Mutations in a minibinder against a CSD domain-containing protein

Target, a CSD domain-containing protein: MPTGRVKWYDAEKGFGFLSQEEGEDVYVRSSALPSGVEGLKAGQRVEFGVAAGRRGPQALSLKLIDPPPSLAKSRREAERPEHKHTPDELHGMVSDMITLLEDTVQPELRKGRYPDRKVARRVSEVVKAVARELDA

Starting binder: NNFHYTKKEIAYATSFLFDEVFAAAGGGTEEQYEIVDRKFDELEEELSEDDFNDFFDEFMDRYFARGGIFTPEEMLDMFLKLVEKHKRLAQ

Folding the sequences together gives this model.
Amino acid sequence: MPTGRVKWYDAEKGFGFLSQEEGEDVYVRSSALPSGVEGLKAGQRVEFGVAAGRRGPQALSLKLIDPPPSLAKSRREAERPEHKHTPDELHGMVSDMITLLEDTVQPELRKGRYPDRKVARRVSEVVKAVARELDA
Amino acid sequence: NNFHYTKKEIAYATSFLFDEVFAAAGGGTEEQYEIVDRKFDELEEELSEDDFNDFFDEFMDRYFARGGIFTPEEMLDMFLKLVEKHKRLAQ
């Protein structure tokens, strides 16, 4: 079975791509993930089956491969969850979030319209960043 | 969401979703596949990567709003309308 690394995976949309040492990037959908695995992280080593698709290969039956100890230690240290921001910094982030919502989202909603897509994406990323800090 | 995709990644992911819808209907016609491919060529040529990502985010929102359940005709209609909308926004 081919092996590779997770190039990236978007858990919200349920798809991503795997890189191979030799060959094209391989499309992966959430349905190919192992039972109990809801997402993948960039750099994870994986083993997978391949099916041909119209635009390129698709992953089937994906398995996670344990990394070497030194890589795993380095990845764990880099990936270990912790607060990225002090309470003062988070306060600033929350203040910025409130300002963005009041200045760019609420006016459009009051007019019965959705905000511009680029604005909504920017605001969504700010809200997500705050949520991640609160959940930590 | 927090991802920024390349144009090729967007085209491939969207095309795969079309393949699933077409397969559920017993396969797509050659004309239907050609329409999808031609429109992706237009988007790749005419939109910046940022604009292409905006198109993809809206397409996926609408796709999930229906639980991913479409006839080929419904999905093509939605896709073509979004292509035209985002081409206009990119001017």

All structures and binding effects here were computed, and none was measured.

The first design introduced E9L/Y12L into the starting binder, the initial baseline, and our model estimated that binding did not change. In helix 1, binder E9 had formed a salt bridge with target K7 and a hydrogen bond with W8, while binder Y12 lay against target F17, Y27, R55 and G56. The variant docked differently, with L9 on target D96 and V126, and L12 on target A129, V130 and E133. The tie therefore said little about leucine at the original site, and neither mutation was kept.

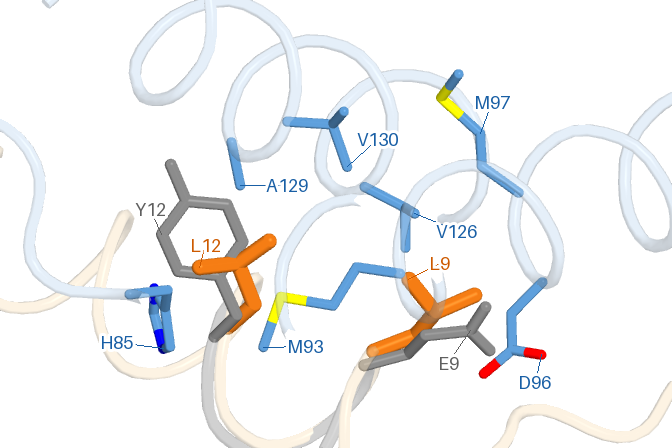
E9L/Y12L near target D96, V126, A129 and V130, with the old binder overlaid on the new pose, old side chains in gray, new ones in orange and target residues in blue. Only one of the repeated predictions is pictured each time, with dashes for its possible hydrogen bonds; only those that persist from model to model count as bonds in the text.

Once S15Q was introduced, the predicted interaction stayed about the same. The helix 1 serine had touched target R55, and the longer glutamine reached R54 as well. The added contact brought no evident benefit, and serine remained.

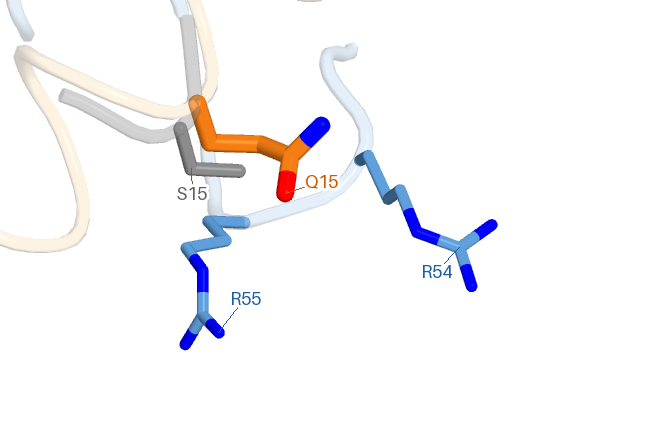
Binder S15Q beside target R54 and R55.

Swapping in N1D was expected to leave an equally good binder. The N-terminal residue lost its hydrogen bond to target D10 and the pose shifted, suggesting that this bond was dispensable. The baseline was unchanged.

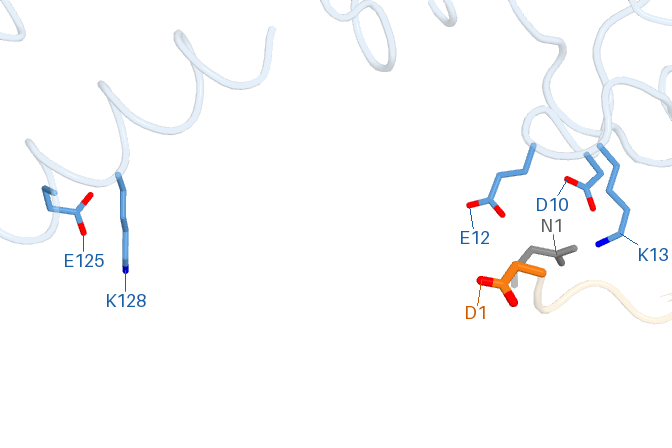
Binder N1D with target D10, E12 and K13.

Y5F/L17S likely made the binder looser than the baseline and was dropped. Binder Y5, in the opening loop, had rested on target W8, D10 and F15 and hydrogen-bonded to D10, whereas binder L17 in helix 1 only grazed target R29. The variant could not be placed reliably. Loss of the tyrosine hydroxyl was a plausible cause, but its effect could not be separated from that of L17S.

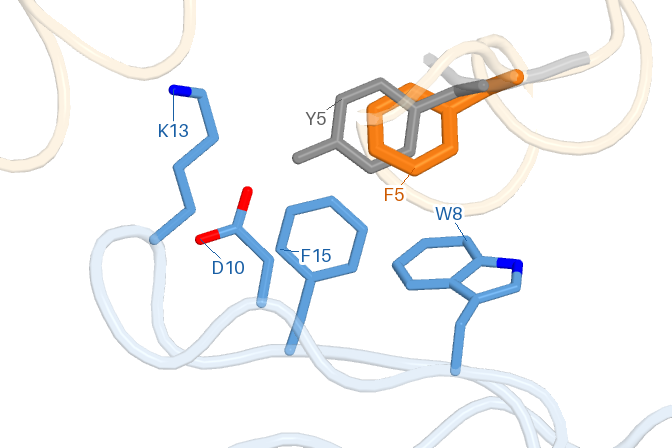
Binder Y5F among target W8, D10, K13 and F15.

Versus the baseline, S15V/D57L was predicted to be the weaker binder and was set aside. Binder S15 had contacted target R55, and binder D57 in helix 3 had formed salt bridges with target K13 and R121. No dependable pose emerged afterward. Removing the charge or putting a β-branched valine into a helix could each have contributed.

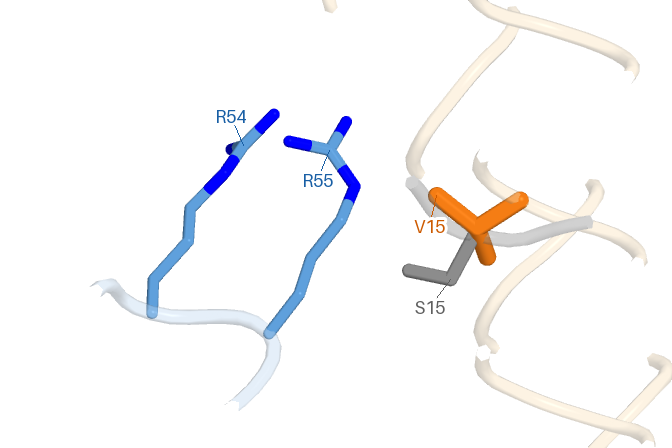
Binder S15V next to target R54 and R55.

The F40L variant showed greatly improved binding in the model. Phenylalanine in helix 2 had only brushed target R55, whereas leucine packed against it. The pose shifted, binder A11 also met that arginine, and binder D37 gained a backbone hydrogen bond with it. The smaller side chain may have let target R55 settle between the binder's helices. F40L became the baseline.

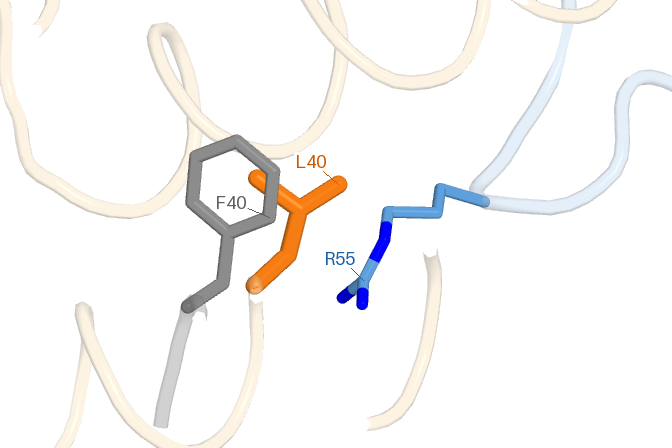
Binder F40L beside target R55.

Our model estimated that adding N1S/F16A boosted binding. Binder position 1 went from marginal contact with target E12 to having no regular partner. In helix 1, F16 had lain across target Y27, R29 and Q58, while alanine touched only Y27. Nearby, binder D19 gained hydrogen bonds to target Q58 and the R54 backbone, and binder E9 no longer sat near the like charge of target D25. Removing the ring may have let the helix seat better, although neither mutation was tested alone. Both were carried forward.

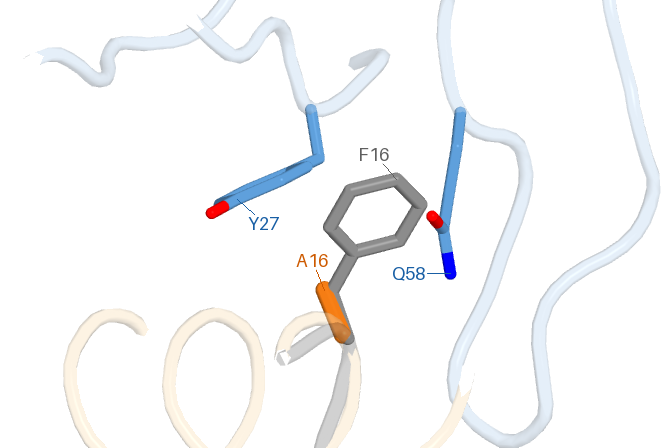
Binder F16A near target Y27 and Q58, with the old binder overlaid on the new pose.

With D37N in place, the modelled interaction persisted at about the same strength. The helix 2 aspartate had formed salt bridges with target R54 and R55. Asparagine gave these up but kept the backbone hydrogen bond to R55 and also bonded to it through its side chain. A neutral polar group apparently sufficed, though the baseline kept aspartate.

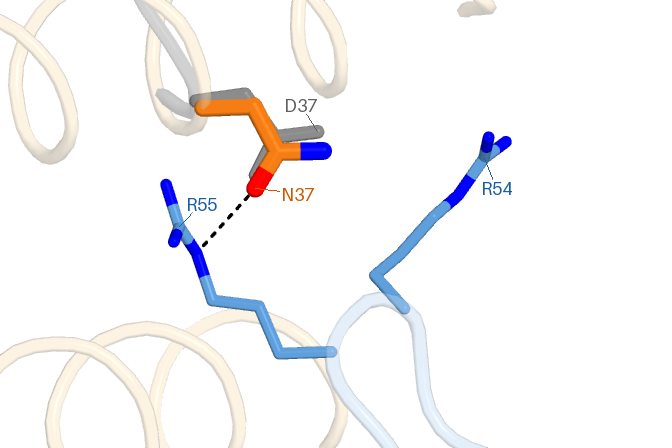
Binder D37N with target R54 and R55.

Swapping in E9M/A16H was predicted to leave a far weaker binder, and the pair was discarded. Binder E9 had hydrogen-bonded to target W8 and lain against W8 and F17, and binder A16 had faced target Y27. The model found no trustworthy arrangement for the variant. Methionine lacks the carboxylate that accepted the bond, and histidine may have crowded the target tyrosine, so either could have been responsible.

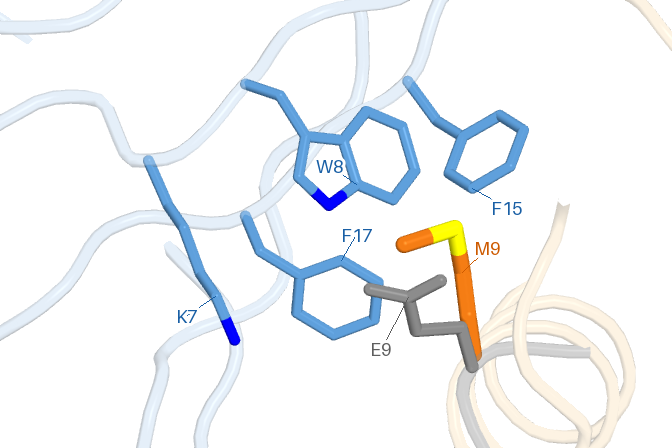
Binder E9M near target K7, W8, F15 and F17, with the variant overlaid on the earlier pose.

S48R likely made the binder neither tighter nor looser than the baseline. This loop position had no lasting contact with the target as either serine or arginine, consistent with the neutral prediction. It was not retained.

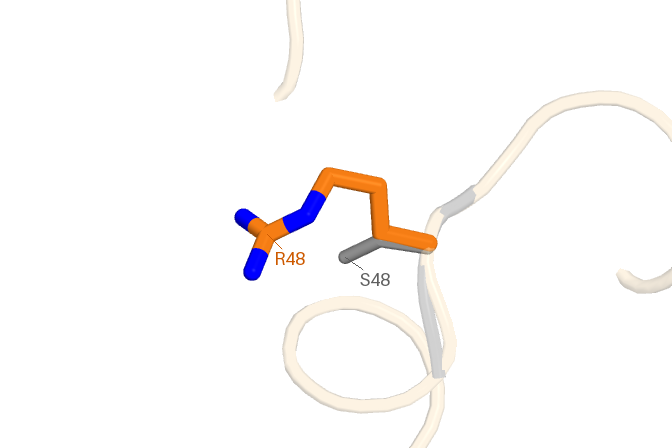
Binder S48R, with the old binder overlaid on the new pose and no target residue near enough to draw.

Against the baseline, D37L was computed to be the weaker binder and was rejected. Leucine touched target R54 but lost the aspartate's salt bridges and its backbone hydrogen bond to target R55. Binder L40 also parted from that arginine, although binder E44 gained a salt bridge to it. Read alongside D37N, this suggested that hydrogen bonding mattered more than charge here.

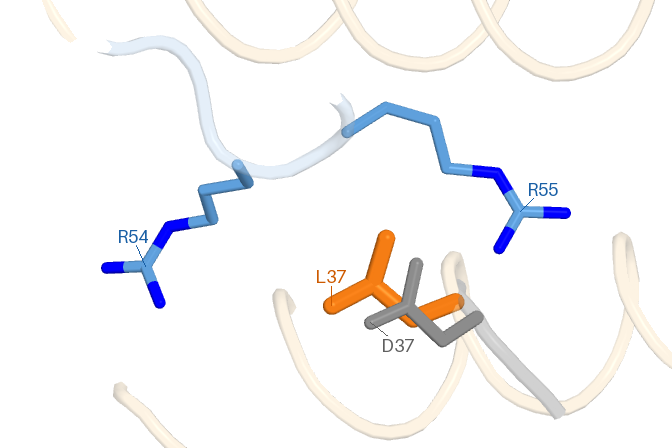
Binder D37L next to target R54 and R55.

The Y12M variant showed improved predicted binding. Tyrosine had contacted target F17, Y27, R55 and G56 and hydrogen-bonded to the backbone of D25 and P57, whereas methionine touched only F17. Elsewhere, binder S1 gained a backbone hydrogen bond with target E12 and binder E44 a salt bridge with target R55, though binder E9 again approached target D25. The contacts at position 12 did not explain the gain, but a flexible side chain may have eased the fit elsewhere. Y12M joined the baseline.

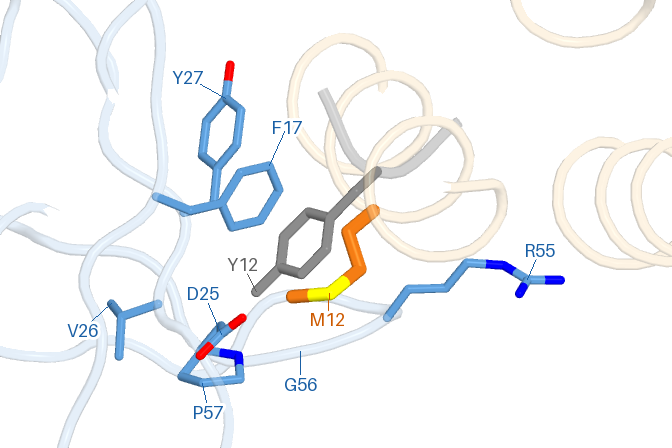
Binder Y12M among target F17, D25, Y27, R55, G56 and P57.

Our model estimated that F3M/D19A left binding essentially unchanged. In the opening loop, methionine preserved the phenylalanine's contacts with target W8 and D10 but not Y9. In helix 1, alanine lost the hydrogen bonds to target R54 and Q58. New packing of binder M12 on target R55 and binder E20 on target R29 may have compensated. Neither mutation was kept.

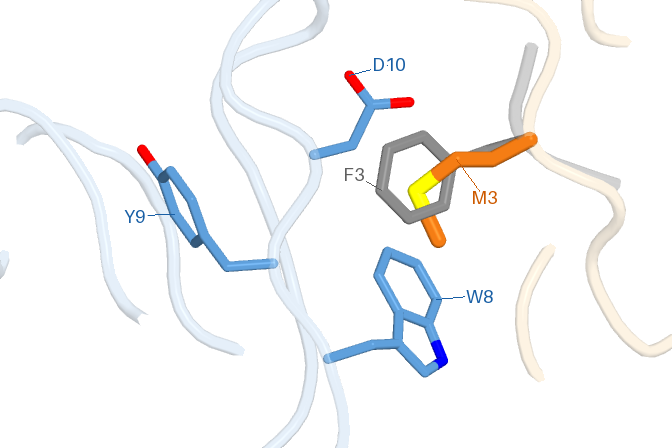
Binder F3M beside target W8, Y9 and D10.

Once D54E/F64W was introduced into helix 3, the predicted interaction held steady. Binder position 54 had no stable partner before or after. At position 64, packing against target K13 gave way to a hydrogen bond to its backbone, possibly an even exchange. The baseline stood.

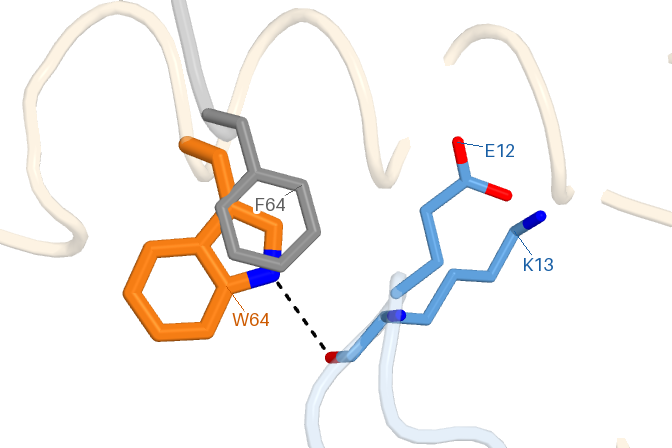
Binder F64W with target E12 and K13.

Substituting Y33W/D54Q was expected to give an equally good binder. Tryptophan in helix 2 lay against target R54 as tyrosine had, suggesting that either ring suited the arginine, and binder position 54 again made no lasting contact. Binder M60 gained contact with target F15, while binder E44 lost its salt bridge to target R55. The pair was not adopted.

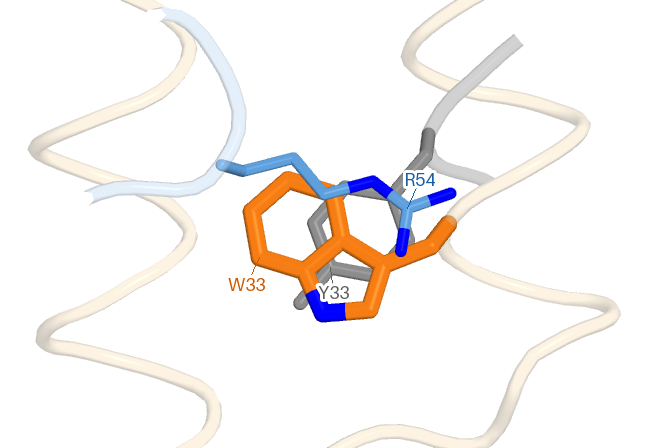
Binder Y33W beside target R54.

S15P made the binder far looser than the baseline in the prediction and was discarded. Proline still touched target R55, but binder D19 lost its hydrogen bonds to target R54 and Q58, and binder S1 lost its bond to target E12. Proline lacks the backbone NH that a helix uses for hydrogen bonding, so distortion of helix 1 was a reasonable inference, especially as glutamine had been tolerated.

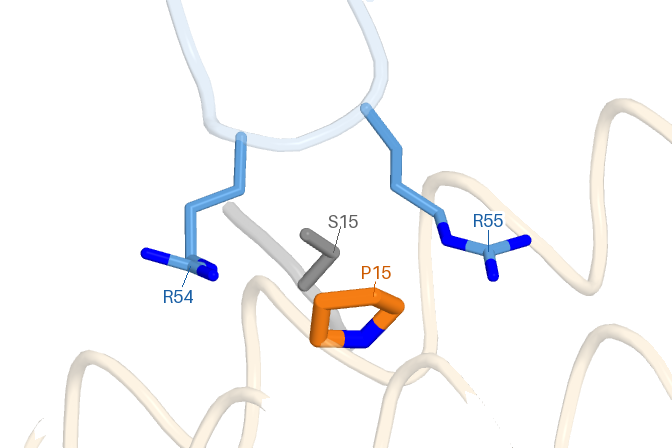
Binder S15P near target R54 and R55.

Versus the baseline, D37Q was modelled as an equally good binder. Like asparagine, glutamine gave up the salt bridges but held target R55 through backbone and side-chain hydrogen bonds. This supported a preference for polar residues here, with some freedom in length. Aspartate stayed.

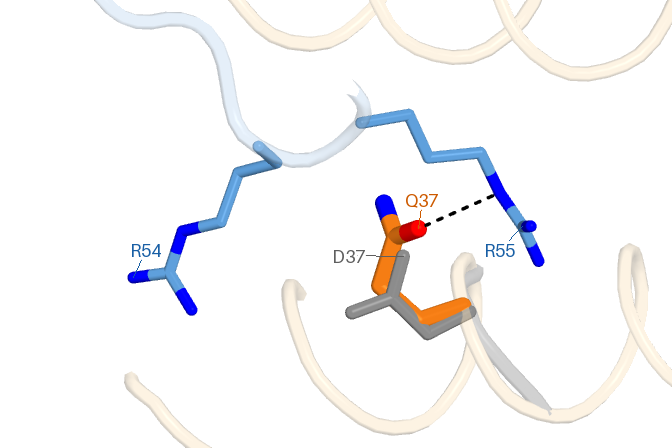
Binder D37Q with target R54 and R55.

The E20F variant showed unchanged binding in the model. The helix 1 glutamate had formed a salt bridge with target R29, and phenylalanine packed against that arginine instead, while binder L17 and Y63 lost touch with it. Aromatic rings can pair favorably with arginine, which may have offset the losses. The mutation was not carried forward.

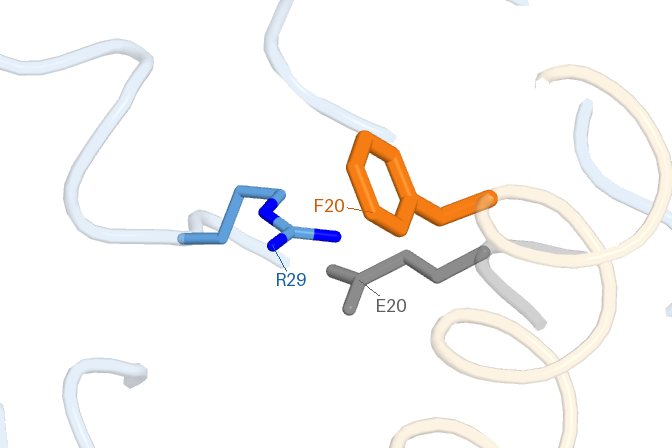
Binder E20F beside target R29.

Our model estimated that S1Y/M60W diminished binding. Tyrosine lost the serine's packing and backbone hydrogen bond with target E12. In helix 3, methionine had touched only target K13, while tryptophan also reached F15 and R29 and bonded to the K13 backbone. However, binder E44 lost its salt bridge to target R55, and binder Y63 its hydrogen bond to target R29. Added bulk may have disturbed the fit, but neither mutation was isolated, and both were dropped.

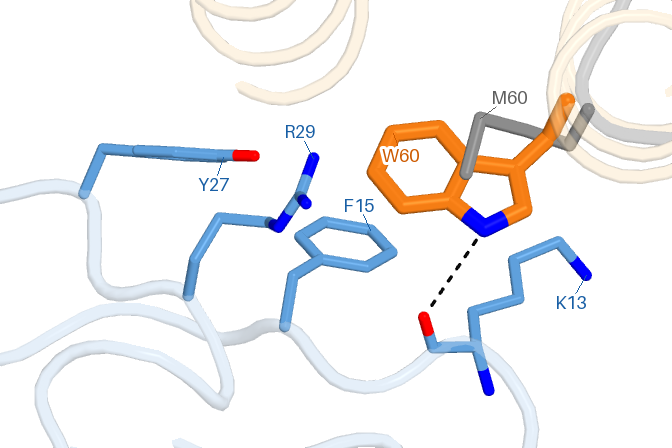
Binder M60W among target K13, F15, Y27 and R29.

The best design overall carried N1S/Y12M/F16A/F40L and was predicted to bind far better than the start, with a confidently modelled interface.

Final binder: SNFHYTKKEIAMATSALFDEVFAAAGGGTEEQYEIVDRKLDELEEELSEDDFNDFFDEFMDRYFARGGIFTPEEMLDMFLKLVEKHKRLAQ

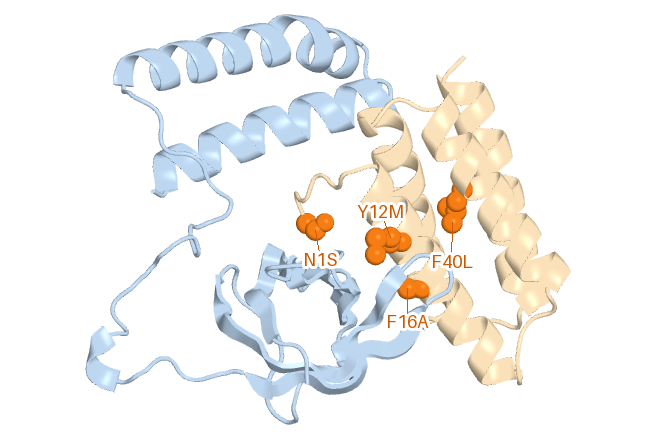
The final complex, with the target in pale blue, the binder in pale orange and side chains that differ from the start as orange spheres.

The predictions favored a binder that covered the target's aromatic strand residues W8, F15, F17 and Y27 while engaging its R54/R55 loop. On the aromatic face, the best binder used hydrophobic F3, hydrogen-bonding Y5 and E9, methionine rather than tyrosine at 12, and small alanines at 13 and 16. The evidence for binder positions 3, 5, 9 and 16 came only from paired mutations, and 13 was never varied.

At the target's arginine loop, the predictions favored leucine over phenylalanine at binder position 40, the largest single gain, and a hydrogen-bonding aspartate, asparagine or glutamine at 37. An aromatic ring at binder position 33 and acidic E30, D41 and E44 completed that patch, while binder D57, M60 and F64 met target K13. The predictions argued against proline at binder position 15 and leucine at 37, and against the pairs Y5F/L17S, S15V/D57L, E9M/A16H and S1Y/M60W. Enlarging side chains brought no predicted gain, whereas each improved design had replaced an aromatic ring with something smaller.